Biochemist: The target is a DUF4911 domain-containing protein from the Terrabacteria group, possibly just one domain of it: MTTILGIKLFERVTTAADFQKILSEYGCFIKTRIGLHSVSDGICAPNGIVLIEFIGNDETLAEFEKALNSLGKIEIQKMTFK

The starting binder is an antibody Fv, numbered sequentially along each chain: VH: QVQLQESGPGLVKPSETLSLTCTVSGGSISDIDSAWGWIRQPPGKGLEWIGSIFSGKKILYNPSLKSRVTISVDTSKNQFSLKMNSMTAADTAVYYCARLDFLLEDEIGEGSGPYFQYWGQGTLVTVSS VL: QSALTQPPSVSGAPGQRVAISCTGSSANTEISNGIHWYQQLPRTAPKLLIYGDNKRASGVPDRFSGSQSGTSASLVITGLQPEDEADYFCQSFDTNKPTQVFGTGTKVTVL

How does it sit?

Structural biologist: All structures and binding effects here are computed, and none is measured. Heavy CDR1 and CDR2 lie along the target helix carrying K21, S24 and E25, with heavy K58 forming a salt bridge to target E63. Heavy CDR3 reaches the strand around target R33. Heavy L60 and light F93, T95 and P98 surround target F29. This design is our first reference.

Biochemist: What does heavy I32T/I108Q with light T95V do?

Structural biologist: It is predicted to be tolerated, leaving the reference unchanged. Heavy T32 loses isoleucine's contacts with target Q20 and K21 and its backbone hydrogen bond to S24. Heavy position 108 goes from marginal contact to nothing steady. Light V95 still touches target I55 but gives up F29 and the hydrogen bond to I55's backbone. The contacts don't explain why these losses cost so little.

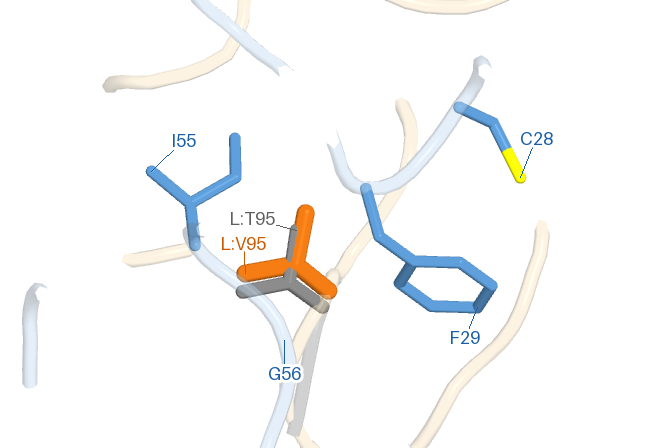
Light T95V is shown with target C28, F29, I55 and G56, with the old side chain gray, the new one orange and target residues blue. The close-ups each come from a single predicted structure, whose polar contacts are dashed; the text follows the consensus of the predictions, so the two can differ.

Biochemist: And heavy K57G?

Structural biologist: That is predicted to impair binding, so it is dropped. The lysine lies against target E25, which glycine hardly reaches. Heavy I32 and S55 also lose backbone hydrogen bonds to the helix, suggesting a looser fit despite a new salt bridge from heavy D33 to target R33.

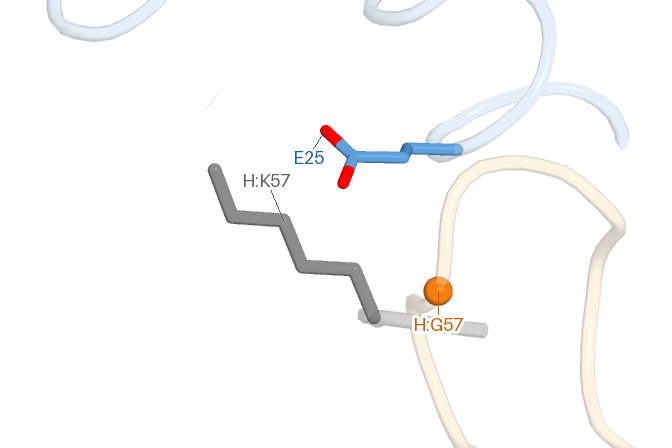
Heavy K57G is shown with target E25.

Biochemist: How about heavy G111D, in CDR3?

Structural biologist: The prediction is neutral, and the reference stays. Glycine only grazes target K31, whereas aspartate rests against it, as heavy E110 now does. The opposite charges form no salt bridge, though.

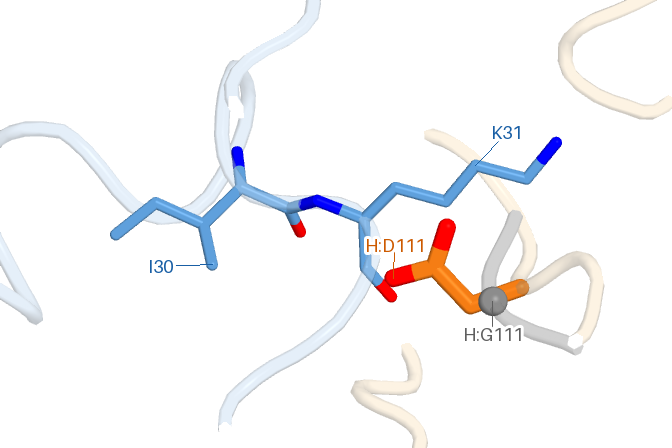
Heavy G111D is shown with target I30 and K31.

Biochemist: What about heavy I32L/F54I/K58E?

Structural biologist: This candidate is predicted to be severely damaging and is discarded. It cannot be placed reliably, so its contacts are unknown. In the reference, heavy I32 lies on the helix, F54 covers target E25 and C28, and K58 pairs with target E63. Glutamate at 58 could be repelled by E25 and E63, but no edit is isolated.

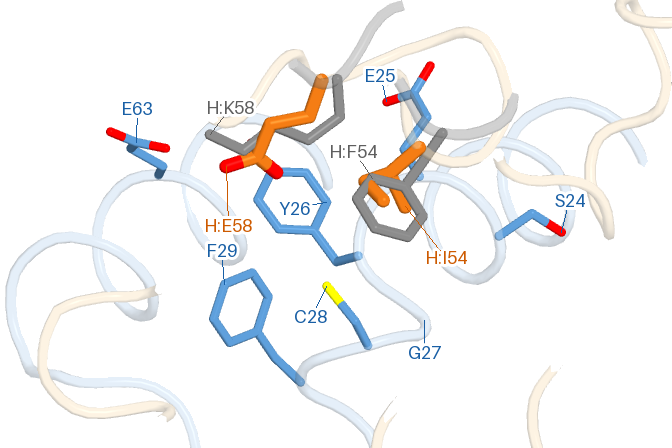
Heavy K58E and F54I, laid onto the earlier design's pose, are shown with target S24 through F29 and E63.

Biochemist: What happens with light S32K?

Structural biologist: It is predicted to be tolerated but isn't adopted. The serine has a backbone hydrogen bond with target K31, while lysine merely brushes that residue. The bond appears dispensable.

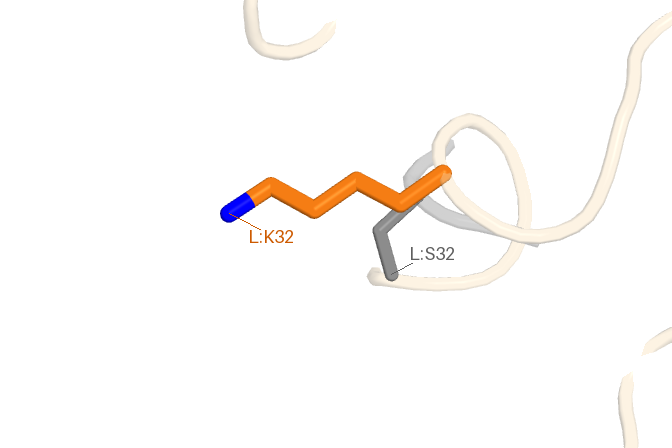
Light S32K is shown, with no target residue close enough to draw.

Biochemist: And heavy G111N?

Structural biologist: This is predicted to improve binding and becomes the reference. Where glycine made little contact, asparagine hydrogen-bonds to the backbone of target G27 and I30, lies against K31 and pairs with it backbone to backbone. Its amide can donate hydrogen bonds to exposed carbonyls, which aspartate's carboxylate cannot, and that may explain the difference.

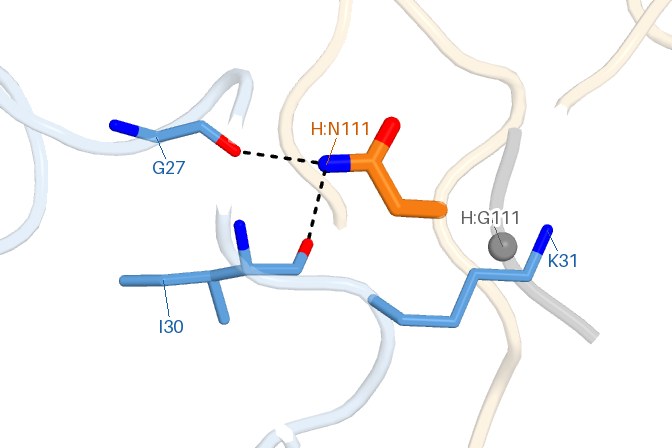
Heavy G111N is shown with target G27, I30 and K31.

Biochemist: What does heavy I108S do?

Structural biologist: Predicted binding is essentially unchanged, so isoleucine stays. It touches target I34 in this reference, and serine makes no lasting contact. That hydrophobic contact seems peripheral.

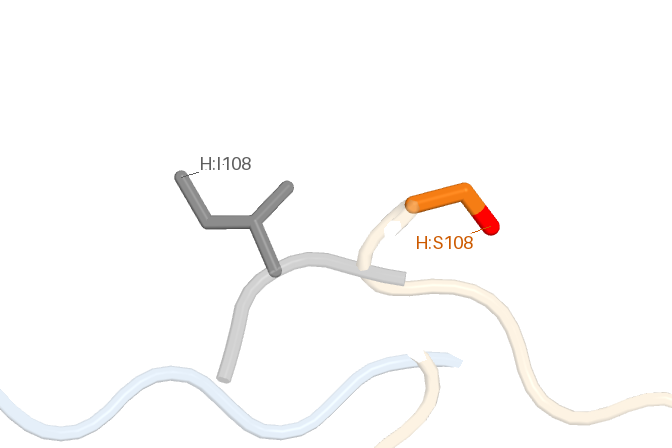
Heavy I108S is shown with the old binder laid onto the new pose and no target residue close enough to draw.

Biochemist: How does heavy K57Y/K58R fare?

Structural biologist: The pair is predicted to be damaging and is set aside. Arginine keeps lysine's contacts with target E25 and Y26 and the E63 salt bridge. Position 57, however, shifts from E25 to target K21, while heavy F54 loses E25 and heavy S55 its bond to K21. Tyrosine may disturb the loop, though arginine could contribute.

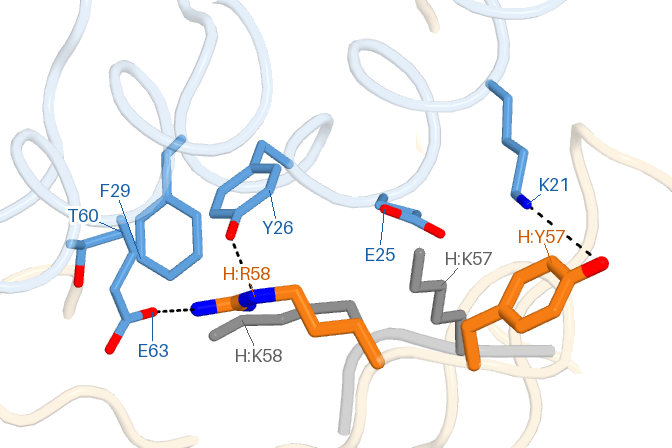
Heavy K58R and K57Y are shown with target K21, E25, Y26, F29, T60 and E63.

Biochemist: And heavy S55Y/F102L/L104I?

Structural biologist: Together they are predicted to be tolerated, without displacing the reference. Y55 leans on target K21 in place of serine's hydrogen bond there and its E25 contact. L102 only skims target G27 and C28, which phenylalanine covered, and neither residue at 104 holds a steady contact. Heavy L103 gains target L23 and I30, perhaps compensating.

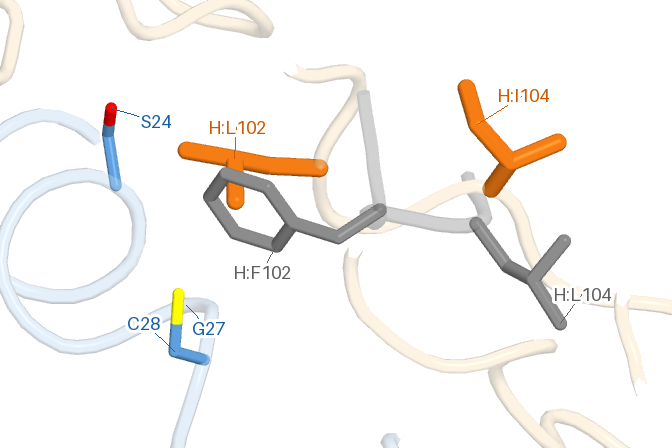
Heavy F102L and L104I are shown with target S24, G27 and C28.

Biochemist: What about heavy L60E?

Structural biologist: It is predicted to impair binding greatly, so leucine stays. Leucine sits against target F29, and glutamate largely loses that contact. Heavy D33's hydrogen bond to target S24 goes too. The likely cost is replacing hydrophobic cover for the ring with a charge that prefers water.

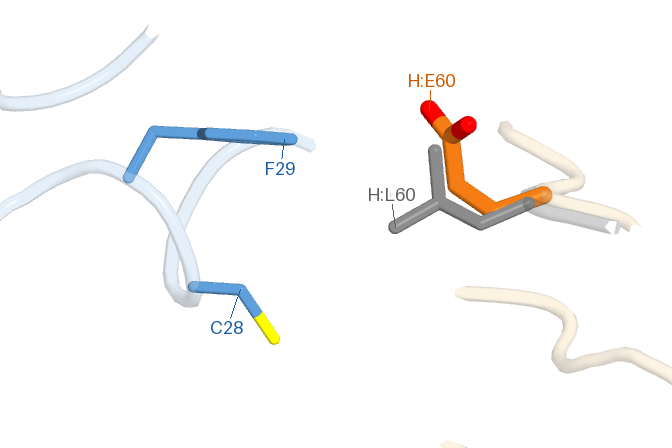
Heavy L60E is shown with target C28 and F29.

Biochemist: What comes of heavy D106E with light T95P/K97T?

Structural biologist: The combination is predicted to be advantageous and becomes the reference. Aspartate scarcely reached target R33 and G35, but the longer E106 lies along R33 and bonds to G35 backbone to backbone. Light P95 trades threonine's hydrogen bond to target I55 for nonpolar contact with both F29 and I55. Light 97 has no steady contact either way. Longer reach and proline's ring are both plausible contributors, but they can't be separated.

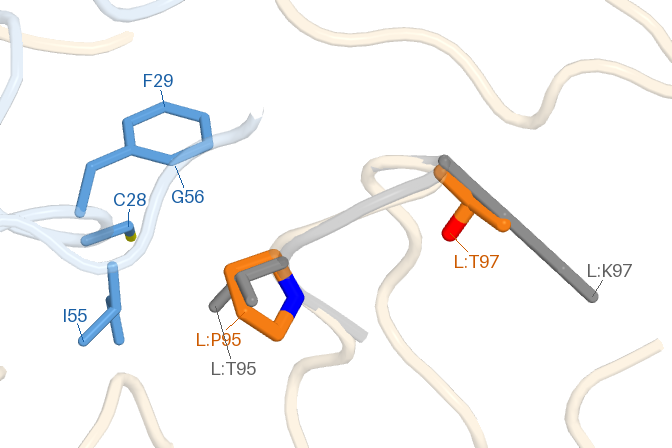
Light T95P and K97T are shown with target C28, F29, I55 and G56.

Biochemist: And heavy G56L/K57G?

Structural biologist: This pair is predicted to improve binding, and it is carried forward as the reference. Position 56 had no steady contact, but leucine lies against target K21 and E25. Heavy residues 55 through 58 now make backbone hydrogen bonds with E25, although heavy S55's bond to K21 and heavy E106's to G35 disappear. K57G alone was unfavorable in the starting design, so leucine may replace the lost packing while glycine lets the loop curl around E25.

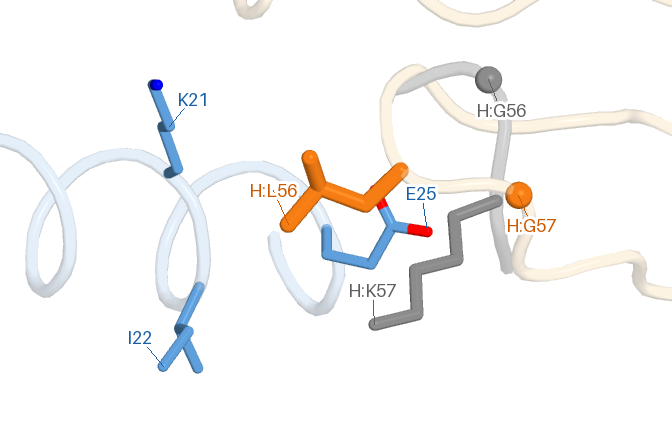
Heavy G56L and K57G are shown with target K21, I22 and E25, with the old binder laid onto the new pose.

Biochemist: What does light S32R do?

Structural biologist: It makes no appreciable predicted difference and isn't kept. Like lysine, arginine loses the backbone bond with target K31 and stays at the margin.

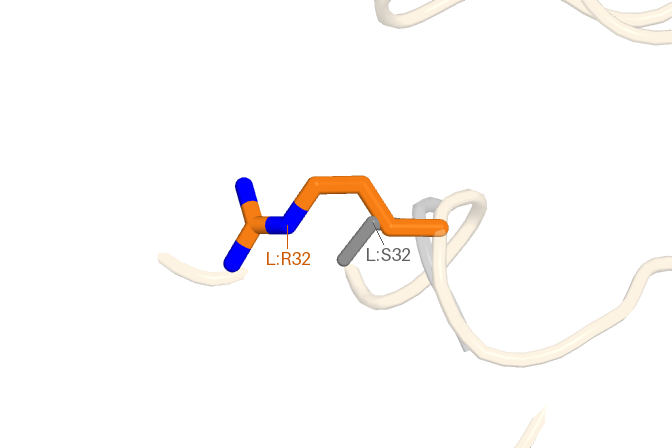
Light S32R is shown, with no target residue close enough to draw.

Biochemist: How about heavy S55Y/N111S?

Structural biologist: That is predicted to be tolerated, and the reference holds. Y55 retains the backbone bond to target E25 and adds contact with K21. N111 only grazes target K31 in this reference, while serine lies against it and pairs with its backbone. The added contacts bring no evident gain.

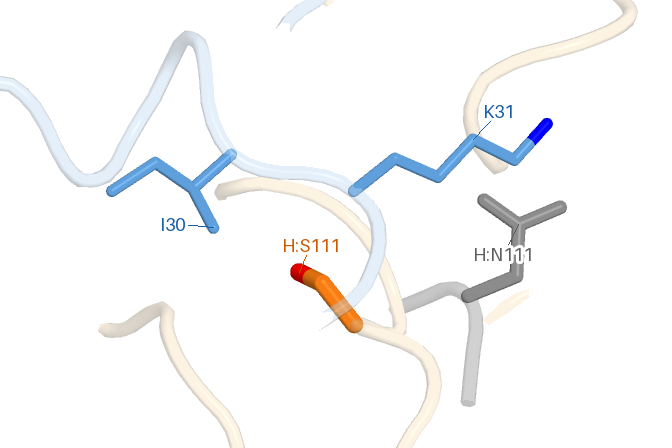
Heavy N111S is shown with target I30 and K31.

Biochemist: And light P95L/N96Y/P98Y?

Structural biologist: It is predicted to be highly damaging and is dropped. No dependable binding arrangement emerges. In the reference, both prolines touch target F29, P95 also touches I55, and N96 has a backbone bond with target N57. Bulkier residues could crowd this patch or reshape the loop, but that is conjecture.

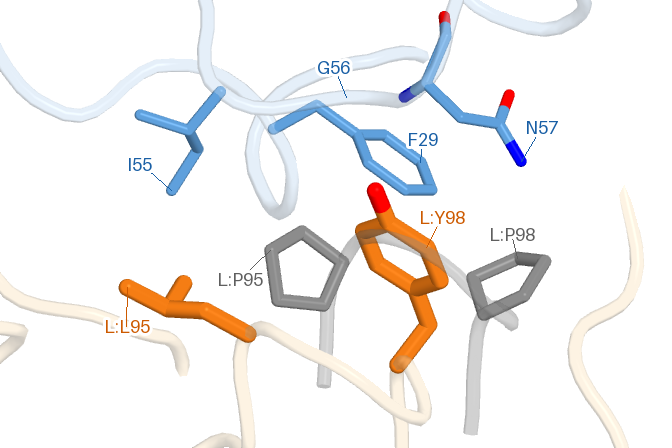
Light P98Y and P95L are shown with target F29, I55, G56 and N57.

Biochemist: What about heavy S55D/L56Y/N111S?

Structural biologist: This is predicted to impair binding severely, so the reference stands. Positions 55 and 57 lose their backbone bonds to target E25, and Y56 keeps K21 but loses E25. S111 gains a hydrogen bond to target K31's backbone. Since N111S was tolerated alongside S55Y, suspicion falls on CDR2, where aspartate may repel E25 or tyrosine may fit poorly.

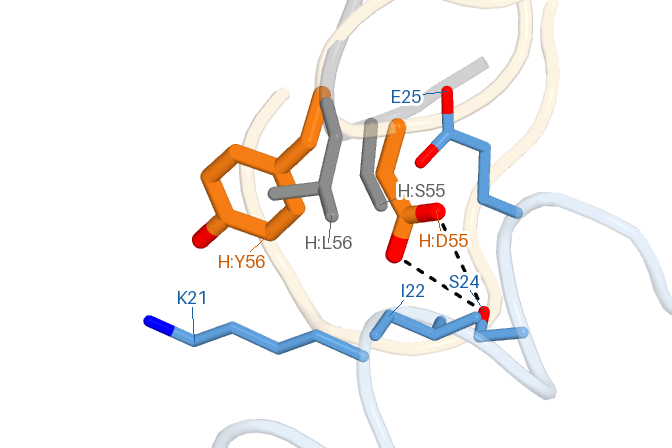
Heavy L56Y and S55D are shown with target K21, I22, S24 and E25.

Biochemist: Which design is best overall?

Structural biologist: The one carrying heavy G56L/K57G/D106E/G111N and light T95P/K97T. It is predicted to bind far better than the start, with moderate confidence in its interface.

Its sequence is: VH: QVQLQESGPGLVKPSETLSLTCTVSGGSISDIDSAWGWIRQPPGKGLEWIGSIFSLGKILYNPSLKSRVTISVDTSKNQFSLKMNSMTAADTAVYYCARLDFLLEEEIGENSGPYFQYWGQGTLVTVSS VL: QSALTQPPSVSGAPGQRVAISCTGSSANTEISNGIHWYQQLPRTAPKLLIYGDNKRASGVPDRFSGSQSGTSASLVITGLQPEDEADYFCQSFDPNTPTQVFGTGTKVTVL

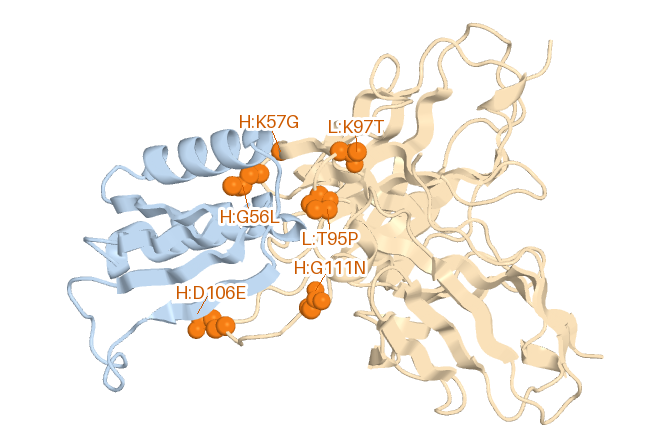
The final complex is shown with the target pale blue, the binder pale orange and side chains differing from the start as orange spheres.

Biochemist: So what does this target want from a binder?

Structural biologist: The predictions favor nonpolar cover for target F29, from heavy L60 and light F93, P95 and P98. They also favor a heavy CDR2 whose backbone hydrogen-bonds to target E25, with F54 alongside, L56 paired with G57, and K58 reaching target E63. In heavy CDR3, they favor a neutral polar residue at 111 near target K31, and possibly glutamate at 106 along R33. Light 32 and heavy 108 appear permissive. The predictions argue against a negative charge at heavy 60 and against glycine at heavy 57 on its own. Less certainly, because the edits came in groups, they disfavor acidic residues at heavy 55 or 58, tyrosine at heavy 56 or 57, and bulky replacements across light 95, 96 and 98.